# Shaping a helical minibinder against acyl carrier protein

The target is acyl carrier protein from Persephonella marina: MEERIKEIIADQLGIDVEQIKPESKFVDDLGADSLDVVELIMAFEEEFDVEIPDEDAEKIQTVGDVINYIKEKKGE

The starting binder is a helical design of 69 residues: MNELQRIIFLNFLYFAKVVRRARPSARTQRRFDALFERLRAAGNEPHPDVRLIARILRQMRRIVDPLLQ

Structure prediction before any mutation:
Amino acid sequence: MEERIKEIIADQLGIDVEQIKPESKFVDDLGADSLDVVELIMAFEEEFDVEIPDEDAEKIQTVGDVINYIKEKKGE
Amino acid sequence: MNELQRIIFLNFLYFAKVVRRARPSARTQRRFDALFERLRAAGNEPHPDVRLIARILRQMRRIVDPLLQ
């Protein structure tokens, strides 16, 4: 799960997966703009078959936020 | 994230999800994608033009609203 999340981020942002850590902020640390984050959220919903309500989506700032959110929704 | 970027983020997230769910024609998808690129460019300006951004968002809504039927 975590490895797949990192792969999706790396592919979408065009960065090395080894740069991605749980504390990494999408915008501040990984160079994403706000629309990159939208596309990432939608990619995560598709990959993991989860819904991320807009209210929750705007609170996601770090890779760890995504990992924890998906783990919680999948019961893992 | 500043207030303008938050407005762009939330509006586009909603529009993009509607478009994904509706699976529109390739022509409609291309029109939406072109507006997306204009929105990205406008939003990334050092001093964004709020009226331009609002216009782009209205154009996107004109594509999205028929898809909600």
């Amino acid at each position: 799960m975590e490895e797949r999340i990192k792969e999706i981020i790396a592919d979408q942002l065009g960065i090395d997966v080894e740069q991605i850590k749980p504390e990494s902020k999408f915008v501040d640390d990984l160079g994403a703009d706000s629309l990159d984050v939208v596309e990432l959220i939608m990619a995560f919903e598709e990959e993991f078959d989860v819904e991320i309500p807009d209210e929750d989506a705007e609170k996601i700032q770090t890779v760890g936020d995504v990992i924890n959110y998906i783990k919680e929704k999948k019961g893992e | 994230m500043n207030e303008l970027q938050r407005i762009i983020f939330l509006n586009f997230l909603y529009f993009a999800k509607v478009v994904r769910r509706a699976r529109p024609s390739a022509r409609t998808q291309r029109r939406f994608d072109a507006l997306f690129e204009r929105l990205r460019a406008a939003g990334n300006e050092p001093h964004p033009d709020v009226r331009l951004i609002a216009r782009i968002l209205r154009q996107m809504r004109r594509i999205v609203d028929p898809l909600l039927q």

The site is a largely helical patch of the target, where hydrophobic L35, V37, V38, I41 and M42 lie among acidic D33, D36, E39, E45, E46, D54 and E58. The binder lays its first helix across this patch, and its second helix meets the end near L35. All structures and outcomes here are computed rather than measured, so real binding may differ.

Each step mutates the parent sequence, meaning the best design so far, and is compared with it.

## The first helix and the acidic rim

Step 1 is F9Y. The binder's F9 nestles among the target's S34, V37, V38, I41, A57 and E58. Introduced into this binder, the mutation is a large setback for predicted binding. The model cannot place the variant reliably, perhaps because this mostly greasy pocket has little room for a hydroxyl.

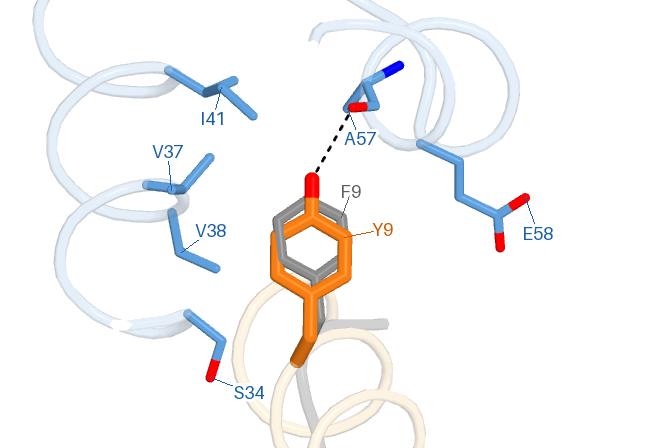
F9Y beside target V37, V38, I41 and A57, with the old side chain in gray, the new one in orange and target residues in blue. In every panel, a dashed line is a polar contact in that particular model; the description keeps to bonds found in a majority of the models.

Step 2, R6Y, replaces an arginine that forms a salt bridge with the target's E58. Carrying it, the binder is expected to bind worse than the parent. Tyrosine touches E58 and hydrogen-bonds to it, but the binder's L10 loses contact with that glutamate. A neutral hydrogen bond seems a poor substitute for a charge pair.

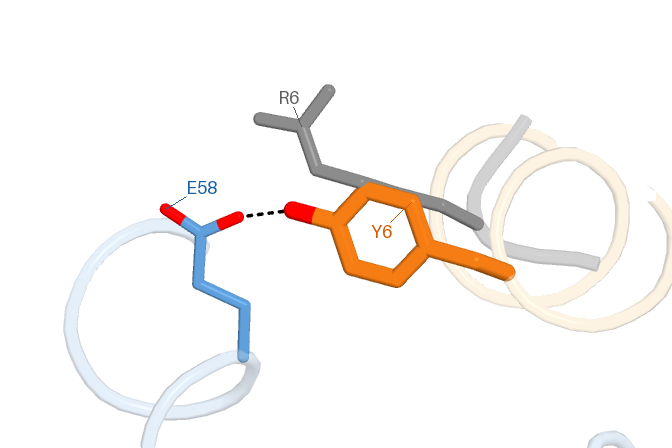
R6Y beside target E58.

Step 3 combines F12Q, R40H and N44S. The binder's F12 rests against target L35 and V38, R40 touches L35 and pairs with D33, D36 and E39, and N44 hydrogen-bonds to D33. Together the mutations are predicted to weaken binding. Q12 only grazes the target, S44 has no lasting contact, and H40 reaches D33 and L35 without forming salt bridges. Any of these losses could contribute.

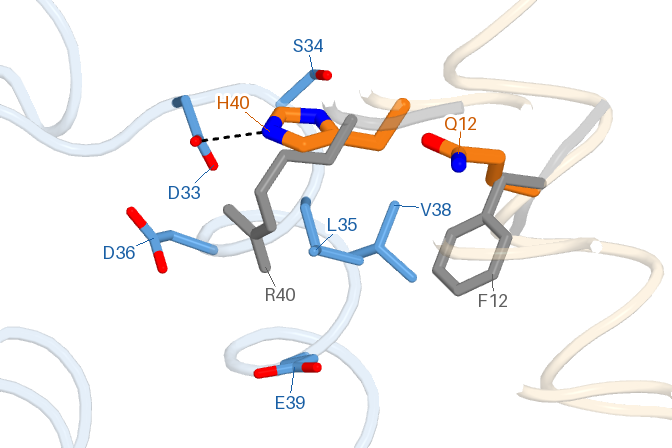
R40H and F12Q with target D33, L35, D36, V38 and E39.

Step 4, R6I, again changes the binder's partner for target E58. Predicted binding is much worse than the parent's, and no dependable bound arrangement emerges. Isoleucine offers a carboxylate neither charge nor a hydrogen bond, which may explain why it fares worse than tyrosine.

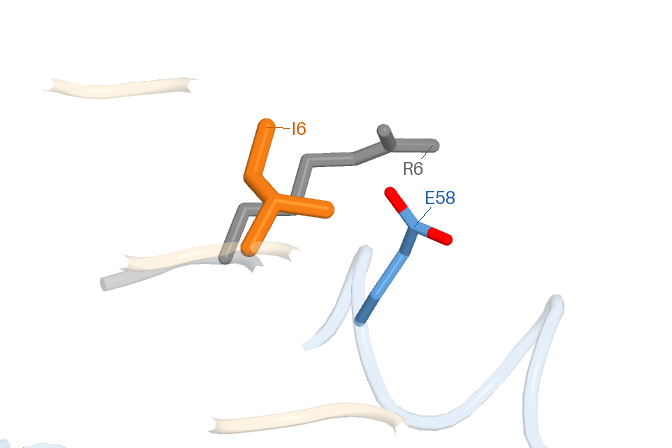
R6I, laid onto the earlier design's pose, beside target E58.

Step 5 is R40E, at the binder arginine that pairs with target D33, D36 and E39. It is a major setback for modelled binding. The complex becomes uncertain, plausibly because a negative charge now faces three others.

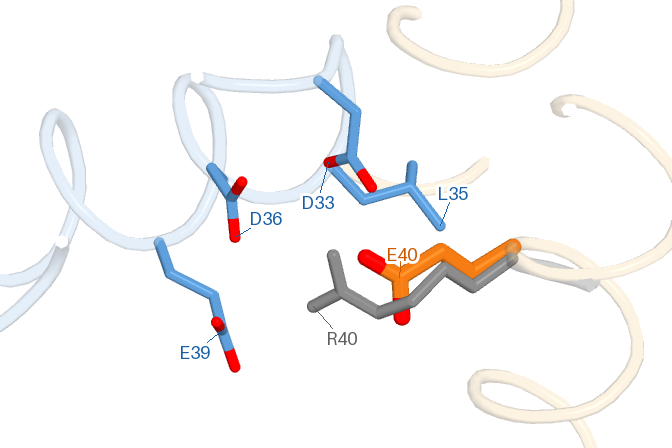
R40E, laid onto the earlier design's pose, with target D33, L35, D36 and E39.

## Around target L35 and V38

Step 6 is F12Y, at the binder ring that lies against target L35 and V38. With it, the binder is expected to bind better, and this becomes the parent sequence. Y12 keeps both contacts and adds a hydrogen bond to target E39, while the binder's F36 and R40 let go of that residue. The hydroxyl probably helps because it finds a polar partner at the edge of the hydrophobic patch.

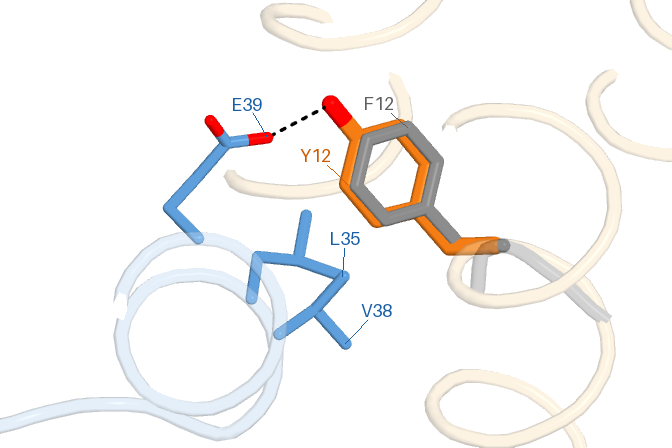
F12Y with target L35, V38 and E39.

Step 7 brings Q5N, R6A and F36H. In the parent, Q5 hydrogen-bonds to target S34, R6 pairs with E58, and F36 leans on L35. The trio is predicted to weaken binding. N5 and H36 only brush the target, and A6 makes no consistent contact. The lost salt bridge fits the other results at position 6, but its share cannot be separated out.

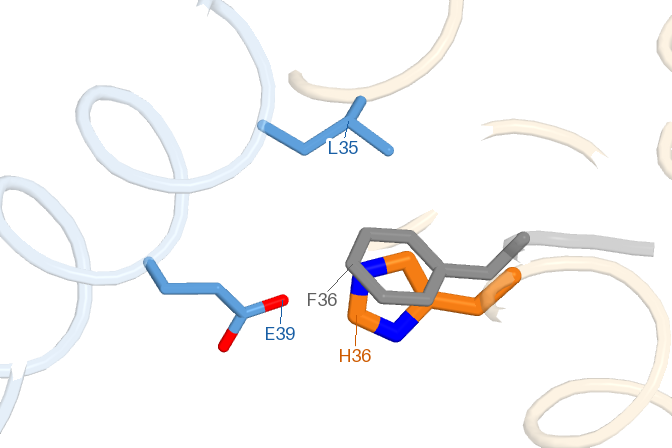
F36H with target L35 and E39.

Step 8 combines Y12F, L13D and F36R. The binder's Y12 contacts target L35, V38 and E39, L13 touches V38 and D54, and F36 touches L35. Binding is likely to be far worse than the parent's, and the model finds no trustworthy placement. Y12F undoes the earlier gain, and L13D would put an acid between a valine and another acid. Both are plausible costs, while the part played by F36R is unknown.

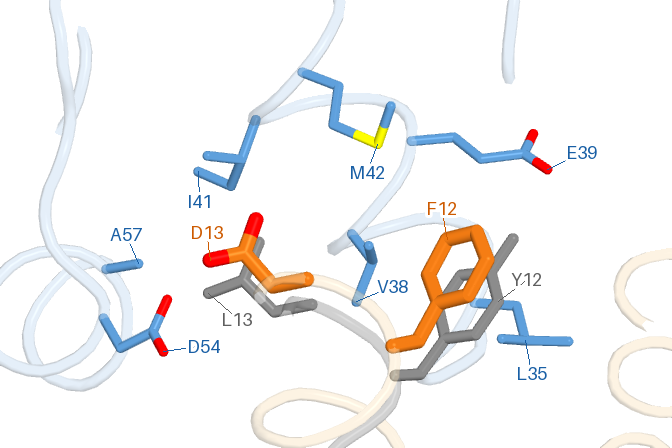
L13D and Y12F with target residues including L35, V38, E39 and D54.

## Along the first helix and beside it

Step 9, R21D, changes a binder residue with no regular contact with the target. It is a setback for predicted binding. D21 makes no lasting contact either, but neighboring R20 loses its hydrogen bond to the backbone of target M42. Swapping a positive charge for a negative one near such an acidic surface may also hurt from a distance.

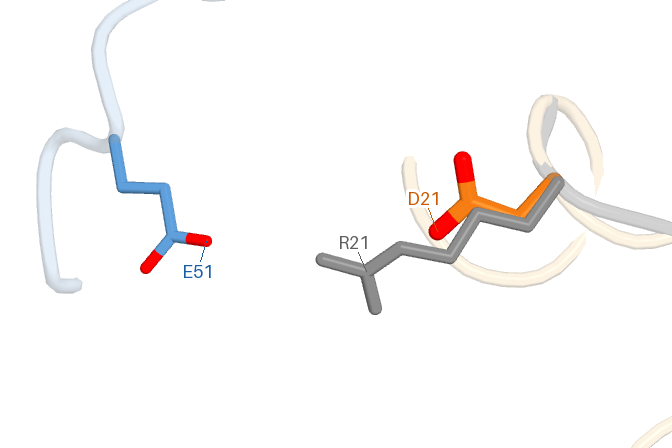
R21D with target E51.

Step 10 is R20M. The binder's R20 lies against target M42, hydrogen-bonds to its backbone and forms a salt bridge with E45. Carrying methionine, the binder is expected to bind much more weakly. Only the contact with the M42 side chain survives, suggesting that arginine's charged tip supplies much of its value.

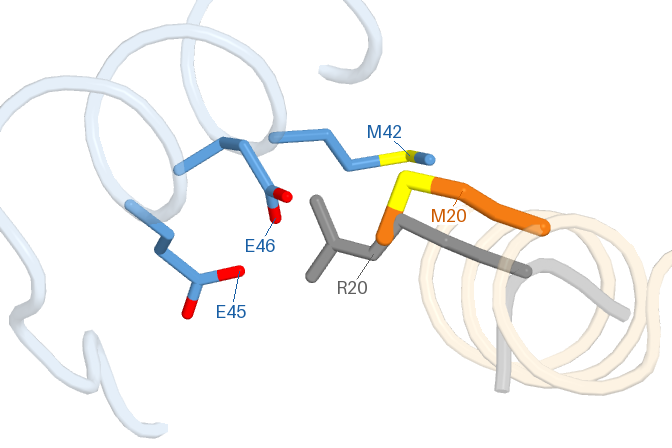
R20M with target M42, E45 and E46.

Step 11, L39M, alters a second-helix leucine that touches target L35. It is predicted to weaken binding sharply. Methionine still reaches L35, but the binder's Y12 loses its hydrogen bond to target E39. The longer, more flexible chain may disturb local packing, though the contacts hardly explain so large a drop.

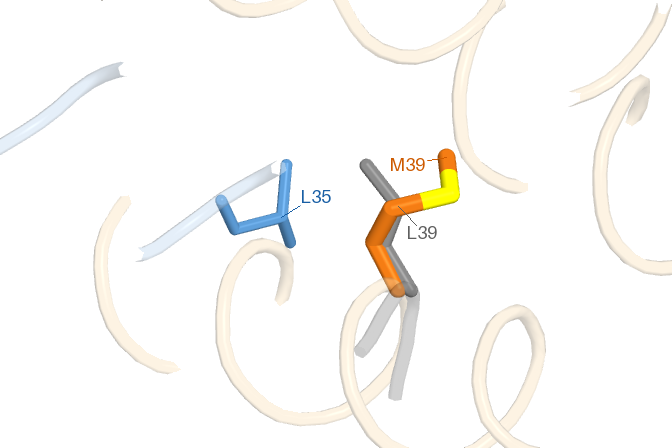
L39M beside target L35.

Step 12 is I7V, at a binder position that does not engage the target. Predicted binding is about equal to the parent's, and the parent is kept. Valine also stays clear of the target, so losing one methyl group seems to matter little.

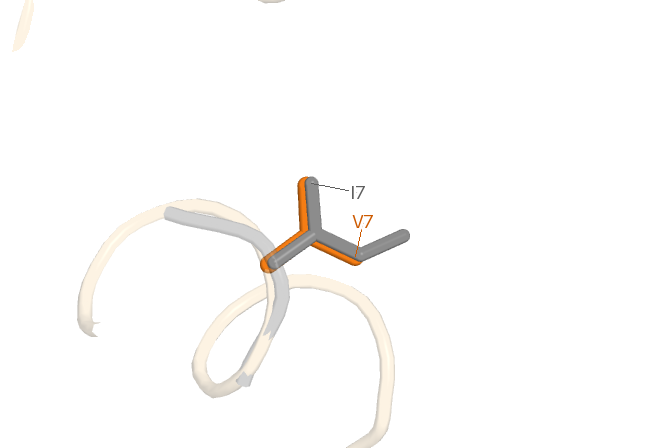
I7V, with no target residue close enough to be drawn.

## The second and third helices

Step 13 combines F36A, L57F and R62E. The binder's F36 rests on target L35, while L57 and R62, in its third helix, have no persistent target contacts. The set is a large improvement for predicted binding and becomes the parent sequence. A36 only skims L35, and F57 and E62 remain off the interface, so the contacts do not explain the gain. The binder's helices may settle together better, but no single mutation can be credited.

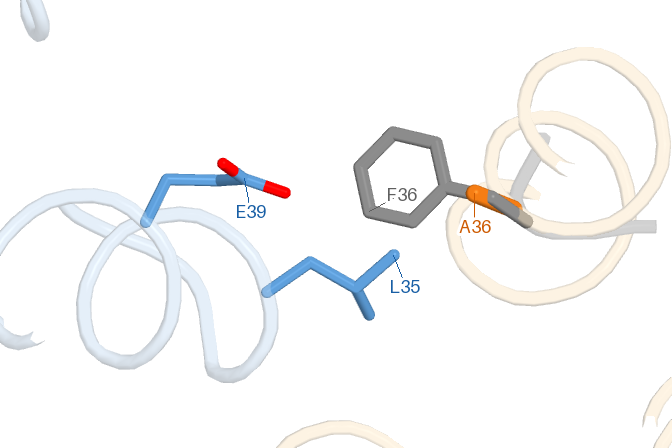
F36A with target L35 and E39.

Step 14 is R40D. In this parent, R40 touches target D33 and L35 and forms salt bridges with D33 and D36. With aspartate, the binder is expected to bind far worse. D40 keeps the L35 contact but puts its negative charge close to D33, probably turning attraction into repulsion.

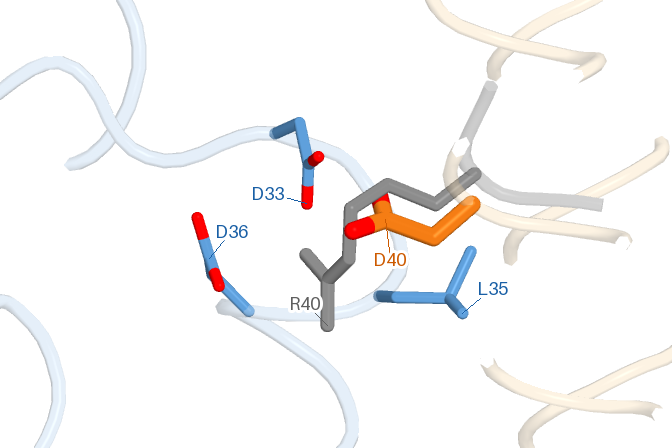
R40D with target D33, L35 and D36.

Step 15, R40V, replaces the same partner of target D33, L35 and D36 with a small hydrophobic residue. It is predicted to weaken binding greatly. Valine touches only L35. Elsewhere, the binder's Y12 loses its bond to target E39, K17 leaves M42, and L39 leaves L35. Since valine is uncharged, repulsion alone seems unable to explain this position's sensitivity.

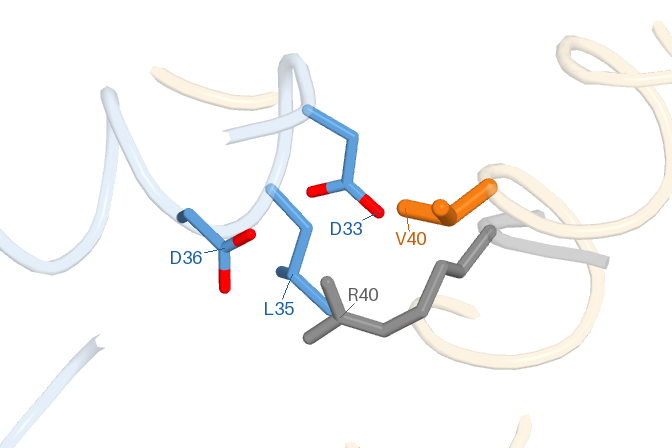
R40V with target D33, L35 and D36.

## The hydrophobic pocket and the aspartate pair

Step 16 brings F9Y, Y12H and L39V. The binder's F9 contacts target V37, V38, I41, A57 and E58, Y12 contacts L35, V38 and E39, and L39 touches L35. Modelled binding falls far below the parent's. Y9 hydrogen-bonds to the backbone of target A57 but loses I41 and E58, H12 lacks the bond to E39, and V39 no longer holds onto the target. The cost could be spread over all three.

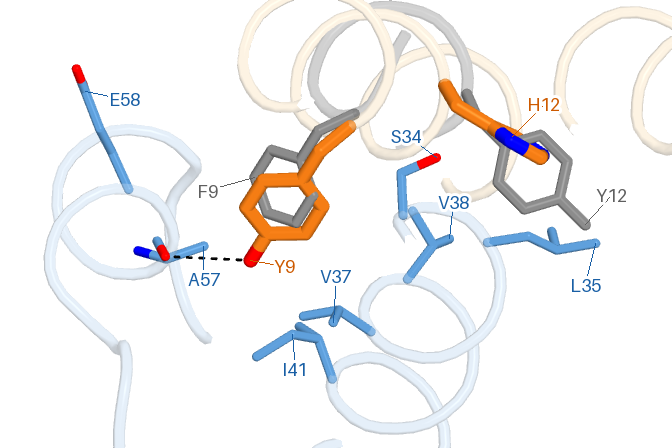
F9Y and Y12H with target residues including L35, V37, V38, I41 and A57.

Step 17 tests F9Y alone in the current parent, where F9 fills that pocket around target V38 and I41. It is a large setback for predicted binding. Y9 again gains the backbone bond to A57 and gives up I41 and E58. The hydroxyl appears to shift the ring from its seat, and the new hydrogen bond does not make up for it.

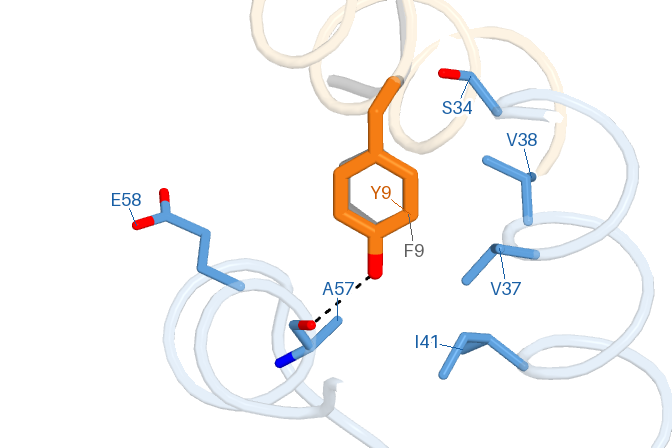
F9Y with target V37, V38, I41, A57 and E58.

Step 18 is R40N, at the binder arginine that touches target L35 and pairs with D33 and D36. Carrying it, the binder is expected to bind much worse than the parent. Asparagine retains only the L35 contact. Polarity alone is apparently not enough without arginine's reach and positive charge.

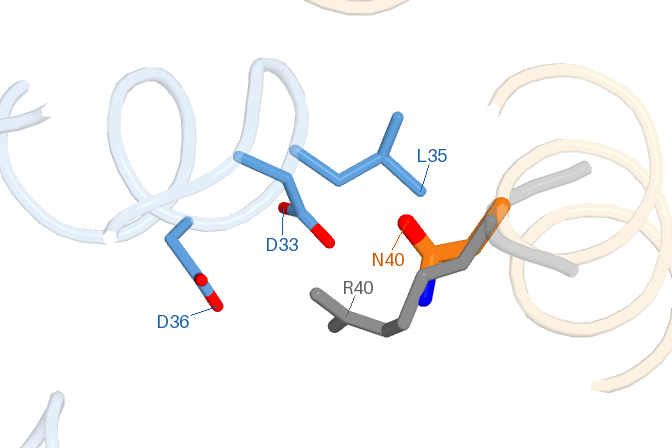
R40N with target D33, L35 and D36.

## What this target wants

The best design comes from step 13 and carries F12Y, F36A, L57F and R62E. Its interface is modelled with confidence, and its predicted binding is far better than that of the starting binder.

Its sequence is: MNELQRIIFLNYLYFAKVVRRARPSARTQRRFDALAERLRAAGNEPHPDVRLIARIFRQMREIVDPLLQ

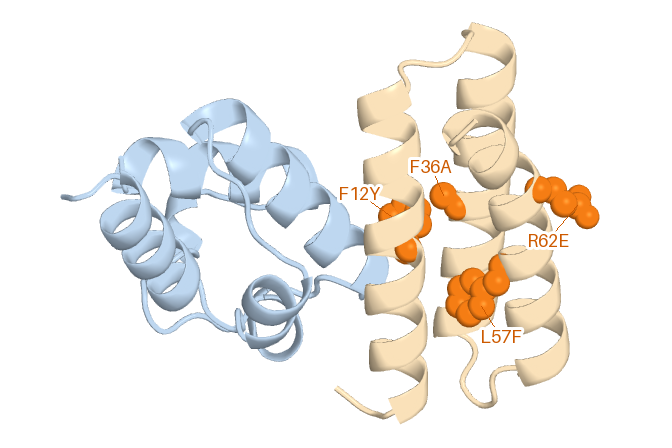
The final complex, with the target in pale blue, the binder in pale orange and side chains that differ from the start as orange spheres.

The predictions favor a hydrophobic center, with phenylalanine at binder position 9 in the pocket by target V37, V38 and I41, and leucine at 39 against L35. Tyrosine is preferred at 12, where the ring covers L35 and V38 and the hydroxyl reaches E39. Binder L13 and A16 complete this surface, though neither is tested alone. The large ring at 36 is dispensable, at least alongside L57F and R62E.

Around that center, the predictions favor long, positively charged side chains: binder R6 for target E58, R20 for E45 and E46, and R40 for D33 and D36. The binder's K17 also pairs with target E45 and D54, though it is never varied, and Q5 and N44 add hydrogen bonds to S34 and D33.

They disfavor a hydroxyl on the ring at binder position 9, methionine at 39, neutral replacements for those three arginines, and acids at 21 or 40, near the target's own negative charges.